Shaping a Minibinder for a Micromonosporaceae Kinase

The starting design is a 75-residue minibinder whose three helices lie against a largely helical surface of a kinase from Micromonosporaceae. Every structure and outcome here is computed with a structural model, plausible but untested by experiment.

The target, possibly a single domain of the kinase: MADYLVLVNGLPGSGKTTLANQLASAMDVPLICKDVLKEAMAAALPGIPTTAFGVVASQAMWELAAATHGLVILESWWFKPRDLGYVHDGLRRCASPAAIEIWCDVPASLARERYRNRRRAALYNDDRQLAESWPRWAAEAEPLGVAARIMVRTDRPVPVAKLVDEISTTFGLP

The starting binder: DIFQEFLSILRDFLRAGATPEAAAEFREQFRSLLKKHGYSGGDDDDDDDDDSPVVRAERAILKQVAAAVVARQQQ

Folding the sequences together gives this model.
Amino acid sequence: MADYLVLVNGLPGSGKTTLANQLASAMDVPLICKDVLKEAMAAALPGIPTTAFGVVASQAMWELAAATHGLVILESWWFKPRDLGYVHDGLRRCASPAAIEIWCDVPASLARERYRNRRRAALYNDDRQLAESWPRWAAEAEPLGVAARIMVRTDRPVPVAKLVDEISTTFGLP
Amino acid sequence: DIFQEFLSILRDFLRAGATPEAAAEFREQFRSLLKKHGYSGGDDDDDDDDDSPVVRAERAILKQVAAAVVARQQQ
């Protein structure tokens, strides 16, 4: 089980995947991205609606976290009204490790534009989902609040070395 | 359902570790699961198609599992 978890959270298009990759490289630790698992399963299972893979991808992500030790970075969009209970369950599966939540802080309108402009293949055919979900996401997006929180502005270059130092200090690591 | 079977296969792979034997077993079980549910066409050709969706899915999953298992063993 992981000893330390870093949860990289933020709206779709907030730059969380870029930040998570930069952190994992800088800290030389595993990164588990929910959308990588989701894309892999959906590619192997054509004909199943993309929305059907969210729960199993999340469950697979937490299974991987429970099988790891040391520090592990998890990257996902966690919408608190929908996902808070599932994250509590995931943390309990990992024996309640020390955790940090990094919130990728950008204006919702900028995140929406980035997400629309970088929309991936048909798996993420989110035009309908975007129209239906985004108003609520923009209005209610906030950190989960399950752990010590670091707010990171991702509408500008992130000082990754300073962020690594802050994570290490928070966990009491050298 | 297919998702619960997938999670069961993943759990077995994680418990067995990331040995070449465990990875081979995962691939066999994953492909068998897909065939059982009608998603794998031309099973005999899968080994020769490195760009197939199934092969790409296996590679992506195995990459993330290998990272998790290496951290557990701490080198």
């Amino acid at each position: 089980m992981a000893d330390y978890l870093v949860l990289v959270n933020g709206l779709p298009g907030s730059g969380k995947t870029t930040l998570a990759n930069q952190l994992a490289s800088a800290m030389d630790v595993p990164l588990i991205c929910k959308d990588v698992l989701k894309e892999a399963m959906a590619a192997a299972l054509p004909g199943i609606p993309t929305t059907a893979f969210g729960v199993v991808a999340s469950q697979a992500m937490w299974e991987l976290a429970a099988a790891t030790h040391g520090l592990v970075i998890l990257e996902s969009w966690w919408f608190k009204p929908r996902d808070l209970g599932y994250v509590h369950d995931g943390l309990r599966r990992c024996a309640s490790p020390a955790a940090i939540e990094i919130w990728c802080d950008v204006p919702a309108s900028l995140a929406r534009e980035r997400y629309r402009n970088r929309r991936r293949a048909a798996l993420y055919n989110d035009d309908r989902q975007l129209a239906e979900s985004w108003p609520r996401w923009a209005a209610e997006a906030e950190p989960l609040g399950v752990a010590a929180r670091i707010m990171v502005r991702t509408d500008r270059p992130v000082p990754v070395a300073k962020l690594v130092d802050e994570i290490s200090t928070t966990f009491g690591l050298p | 359902d297919i998702f619960q079977e997938f999670l069961s296969i993943l759990r077995d792979f994680l418990r067995a570790g990331a040995t070449p034997e465990a990875a081979a077993e995962f691939r066999e079980q994953f492909r068998s699961l897909l065939k059982k549910h009608g998603y794998s066409g031309g099973d005999d050709d899968d080994d020769d198609d490195d760009d197939s969706p199934v092969v790409r899915a296996e590679r992506a999953i195995l990459k993330q599992v290998a990272a998790a298992v290496v951290a557990r063993q701490q080198q």

In the binder's first helix, Phe3, Leu7, Leu10 and Leu14 follow the target helix from Ala52 to Ala67, while Arg11 forms a salt bridge with target Glu63. Phe30 and Leu34 of the second helix, with Tyr39 in the following loop, cover target Ala44, Leu45, Pro46 and Ile48. The third helix sets Ala57 against target Ala40, Gln64 against target Ile32 and Leu37, and Val65 against target Leu64. All swaps are made in the binder.

Problem 1. What comes of Leu14→Ile in the first helix?

Solution. The variant scores about level with the start, which remains the current lead. Leucine touches target Glu63, Leu64 and Ala67. Isoleucine keeps the first two, and binder Phe3 loses target Ala52. Either hydrophobic shape seems acceptable here.

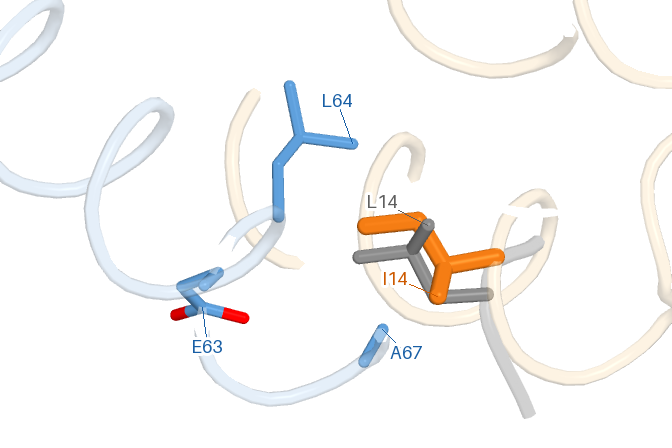
Leu14→Ile beside target Glu63, Leu64 and Ala67, with the old side chain gray, the new one orange and target residues blue. The close-ups each come from a single predicted structure, whose polar contacts are dashed; the text goes by what most predictions agree on, which may be fewer bonds.

Problem 2. How do two loop swaps, Tyr39→Phe and Arg72→Leu, fare together?

Solution. They bring a large predicted loss and are dropped. Tyr39 rests on target Leu45, Pro46 and Ile48, and Arg72 on target His69, but the variant cannot be placed reliably. Both swaps remove polar groups, and this round cannot separate their effects.

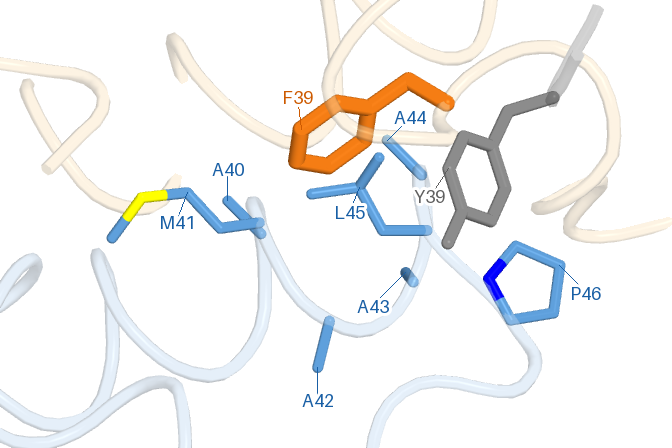
Tyr39→Phe, overlaid on the earlier pose, beside target Ala40 through Pro46.

Problem 3. What if the first helix takes Gln4→Asp and Ser8→Asp?

Solution. This is a predicted gain, and both swaps enter the current lead. Gln4 only grazes target Gln59, and neither Ser8 nor the new aspartates hold a steady contact. Added negative charge might act at a distance, but the contacts offer no explanation.

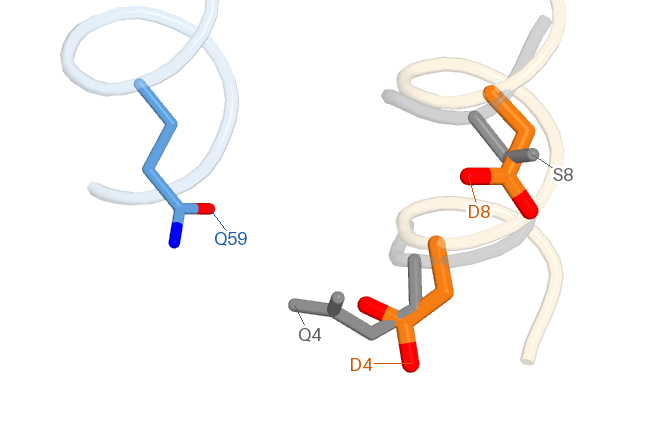
Gln4→Asp and Ser8→Asp, with target Gln59.

Problem 4. Suppose Leu14→Ile and Tyr39→Phe are joined by Val65→Thr in the third helix. What follows?

Solution. The trio scores above the current lead and replaces it. Phe39 covers the same target Leu45, Pro46 and Ile48 as tyrosine, and Thr65 stays on target Leu64. Ile14 gives up target Ala67, and binder Gln64 leaves target Leu37. A ring without a hydroxyl may suit that nonpolar target loop, though no single swap can take the credit. Since Phe39 is tolerated here, suspicion for round 2 falls on Arg72→Leu.

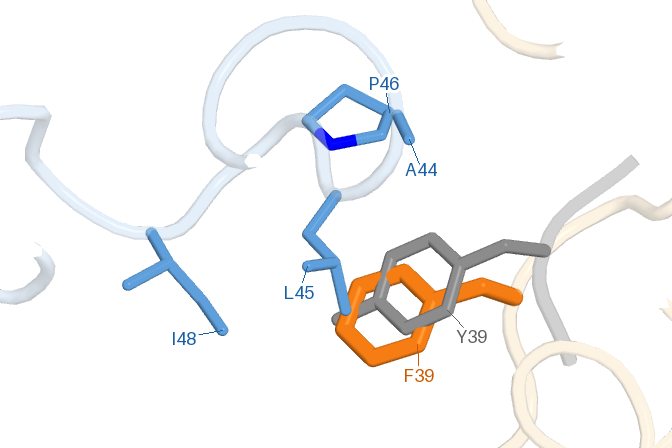
Tyr39→Phe beside target Ala44, Leu45, Pro46 and Ile48.

Problem 5. What does Lys35→Arg do in the second helix?

Solution. Predicted affinity is essentially unchanged, so lysine stays. The swap preserves the positive charge, and neither side chain steadily touches the target.

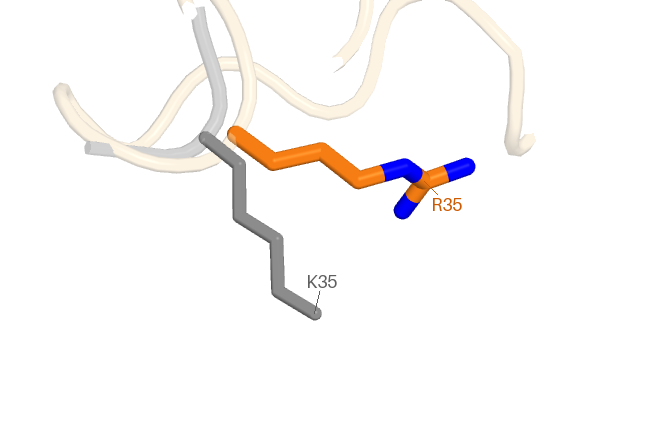
Lys35→Arg, with no target residue near enough to draw.

Problem 6. How about Leu7→Phe in the first helix with Val69→Phe in the third?

Solution. The pair scores far below the current lead. Leu7 lies across target Val56, Gln59 and Ala60, whereas Phe7 retains only Gln59. Phe69 settles on target Ala67, which valine merely brushes. The salt bridge to target Glu63 passes from binder Arg11 to Arg15, and binder Pro53 loses target Ala43. The bulkier rings may shift how the binder sits.

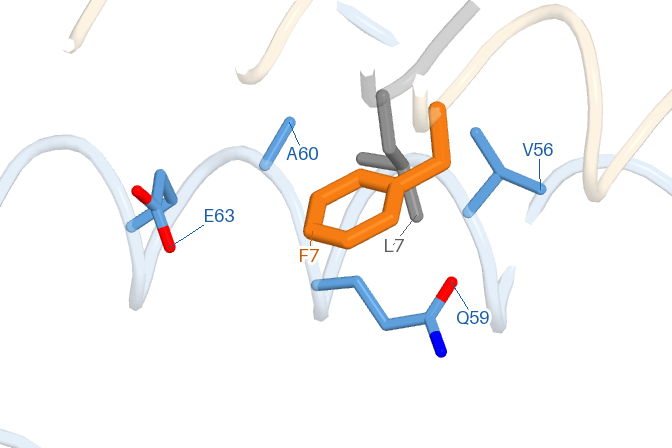
Leu7→Phe among target Val56, Gln59, Ala60 and Glu63.

Problem 7. What happens with Leu34→Trp in the second helix and Val69→Trp?

Solution. They are expected to reduce affinity sharply. Leu34 leans on target Leu45, but with both tryptophans no dependable binding arrangement emerges. Excess bulk at either site is a plausible cause.

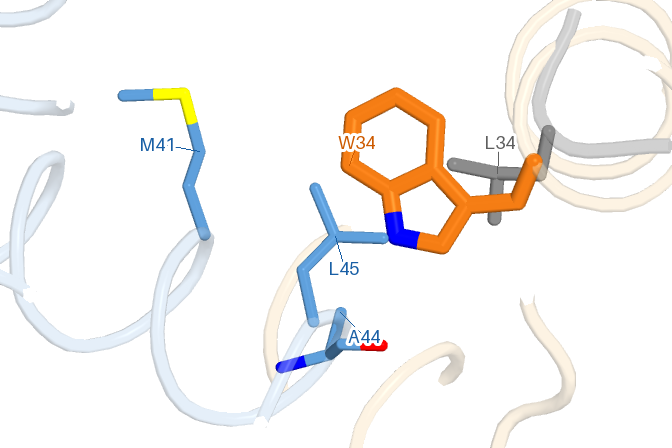
Leu34→Trp near target Met41, Ala44 and Leu45.

Problem 8. And Leu34→Ile with Val69→Ile?

Solution. The result is a predicted loss. Where leucine sits against target Leu45, Ile34 only skims it and target Ala44, and Ile69 loses valine's light touch on target Ala67. Binder Phe39 gains target Gly47, while Ile14 loses target Glu63. Isoleucine branches nearer the backbone and may fill position 34 less well, though the swaps are not tested apart.

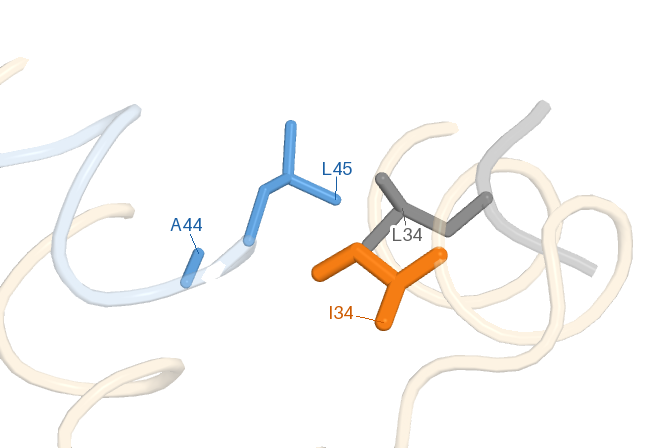
Leu34→Ile beside target Ala44 and Leu45.

Problem 9. What does Val69→Trp do alone?

Solution. It scores far below the current lead. Tryptophan trades valine's faint contact with target Ala67 for no steady partner, while binder Gln64 regains target Leu37. These small changes hardly explain the drop, but this swap could be enough to account for round 7.

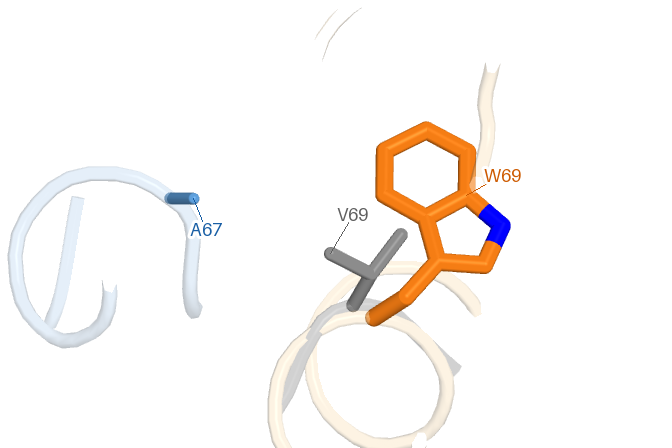
Val69→Trp with target Ala67.

Problem 10. How does the third helix take Ala57→Arg?

Solution. The predicted loss is large. Alanine's methyl group meets target Ala40, and the arginine variant finds no convincing placement. A long, charged side chain probably cannot fit where the helices approach so closely.

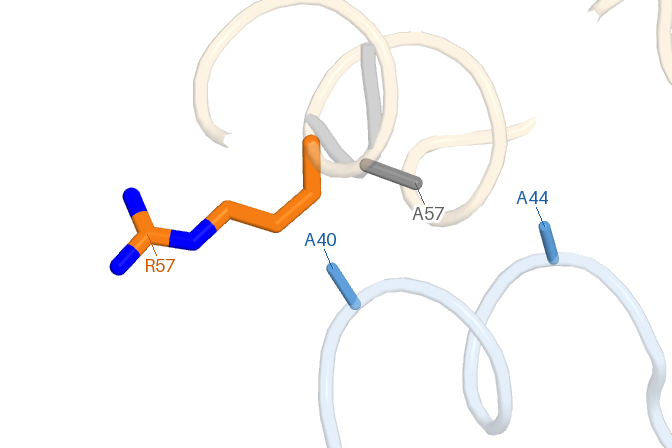
Ala57→Arg, overlaid on the earlier pose, beside target Ala40 and Ala44.

Problem 11. Further along that helix, what about Gln64→Ala?

Solution. Affinity is expected to fall steeply. In the current lead, Gln64 lies against target Ile32 and Val36 and hydrogen-bonds to the backbone of target Cys33. Alanine has neither the reach nor the amide, which may be why the variant's position on the target becomes uncertain.

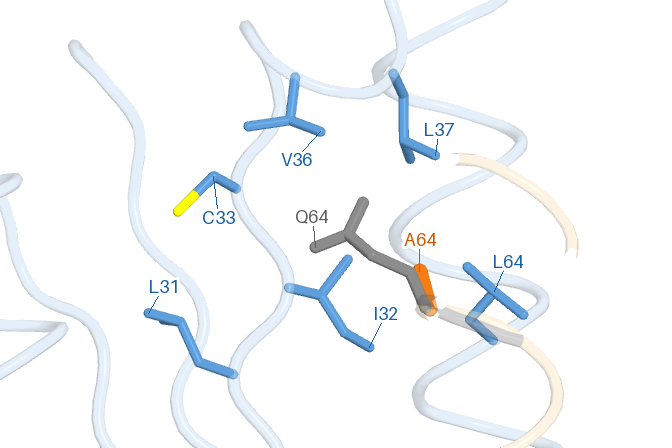
Gln64→Ala near target Ile32, Cys33, Val36 and Leu37.

Problem 12. What follows from Leu62→Ile, also in the third helix?

Solution. It scores above the current lead and is carried forward. Neither residue keeps contact with the target, so the interface does not explain this. An effect on the binder's own packing is possible.

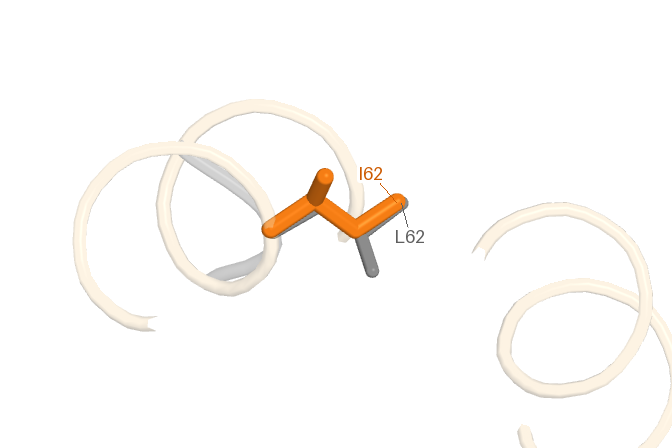
Leu62→Ile, with no target residue close enough to show.

Problem 13. How does Arg11→Leu fare alongside Phe39→Tyr?

Solution. Together they give a large predicted loss. Beforehand, Arg11 pairs with target Glu63 and Phe39 covers target Leu45 and Ile48. Afterward, no trustworthy pose remains. Leucine cannot form the salt bridge, which seems the likelier cause because earlier designs sit on the target with Tyr39.

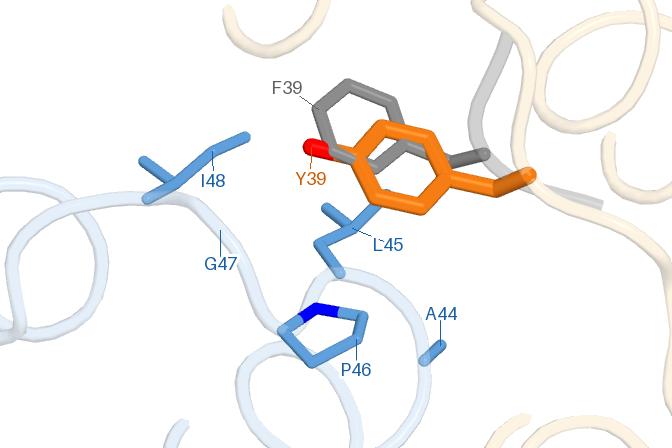
Phe39→Tyr beside target Ala44 through Ile48.

Problem 14. What if Phe3→Val in the first helix accompanies Ala57→Leu and Ala67→Gly in the third?

Solution. The variant scores far below the current lead. Val3 keeps target Val56 but exchanges target Phe53 for Ile48. Leu57 extends beyond target Ala40 to Met41 and Ala44, and Gly67 loses a slight contact with target Pro30. Binder Phe6 and Arg15 gain partners, yet Leu7 and Leu10 leave target Ala60, and Phe39 leaves target Leu45. The interface appears to rearrange, with no one swap clearly responsible.

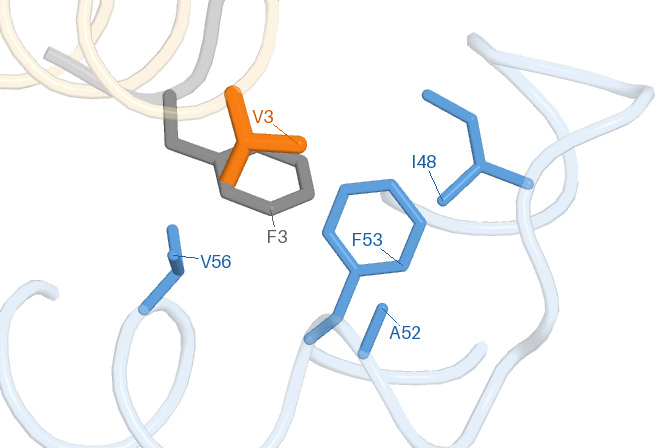
Phe3→Val among target Ile48, Ala52, Phe53 and Val56.

Problem 15. What comes of restoring two starting residues through Phe39→Tyr and Thr65→Val?

Solution. This is expected to reduce affinity. Tyr39 adds target Pro46, Val65 keeps target Leu64, and binder Gln64 recovers target Leu37, so added contact need not mean a better prediction. The result supports Phe39 and Thr65 as a pair, for reasons the contacts leave open.

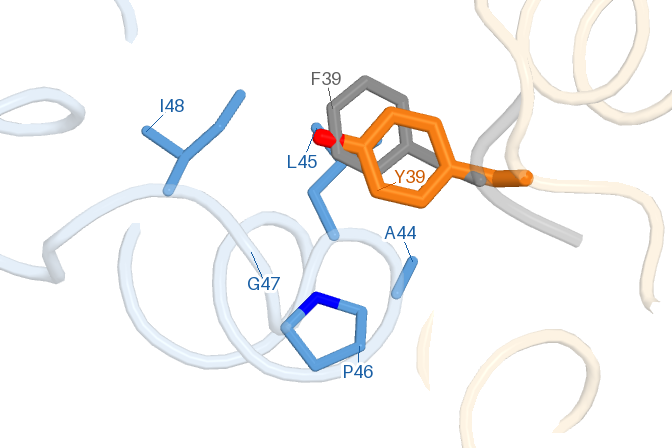
Phe39→Tyr with target Leu45, Pro46, Ile48 and their neighbors.

Problem 16. Near the ends of the chain, what do Asp1→Asn and Ala71→Gly do?

Solution. They are expected to enhance affinity, and both are kept. Position 1 has no steady target contact either way. Ala71 by now has none either, whereas Gly71 lightly touches target Asp28, Val29, Pro30 and His69, and binder Leu10 gains target Leu64. Glycine's flexibility may let the tail settle closer, though removing the charge of Asp1 could also matter.

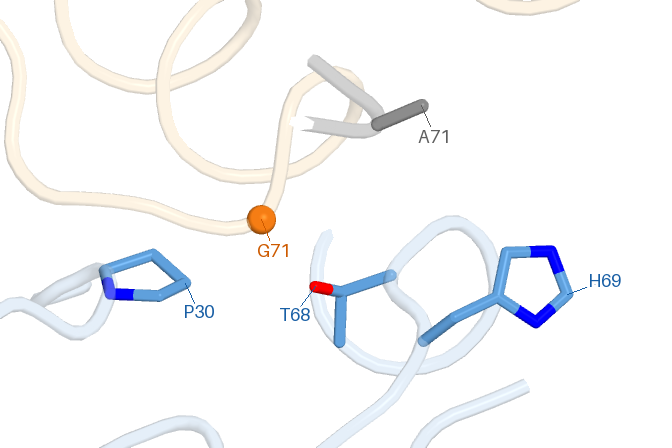
Ala71→Gly, with the old binder overlaid on the new pose, near target Pro30, Thr68 and His69.

Problem 17. What results from Arg11→Tyr in the first helix with Ala60→Ile and Ala67→Tyr in the third?

Solution. A large predicted loss leaves the current lead in place. There, Arg11 bridges to target Glu63, binder Ala60 grazes target Val36 and Ala40, and binder Ala67 rests on target Pro30. The variant has no reliable pose, perhaps through the missing charge, crowding at the alanine sites, or both.

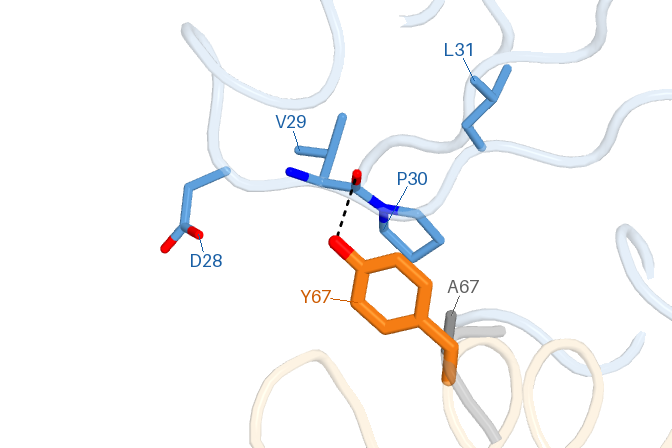
Binder Ala67→Tyr beside target Asp28, Val29, Pro30 and Leu31.

The best design overall comes from round 16. It carries Asp1→Asn, Gln4→Asp, Ser8→Asp, Leu14→Ile, Tyr39→Phe, Leu62→Ile, Val65→Thr and Ala71→Gly, and it scores far above the start, with a confidently predicted interface.

Its sequence: NIFDEFLDILRDFIRAGATPEAAAEFREQFRSLLKKHGFSGGDDDDDDDDDSPVVRAERAIIKQTAAAVVGRQQQ

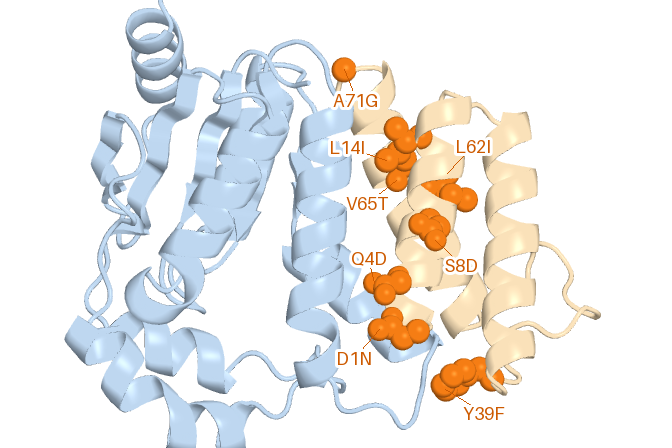
The whole final complex, with the target pale blue, the binder pale orange and side chains that differ from the start as orange spheres.

What, then, does this target want? The predictions favor a hydrophobic stripe of Phe3, Leu7, Leu10 and Ile14 or Leu14 along the target helix from Ala52 to Ala67, with a positive Arg11 opposite target Glu63. They favor Leu34 and Phe39 around target Leu45, with Phe39 accompanied by Thr65 on target Leu64. The clearest single-swap evidence at the interface supports a small Ala57 facing target Ala40, and Gln64, whose amide reaches the backbone of target Cys33.

At the margins, the predictions favor Asp4 with Asp8, Ile62, and Asn1 with Gly71, although these make little or no direct contact. They disfavor arginine at binder position 57, alanine at 64 and tryptophan at 69. With less certainty, because those swaps come in groups, they also disfavor replacing Arg11 or Arg72, shrinking Phe3 and enlarging Leu7.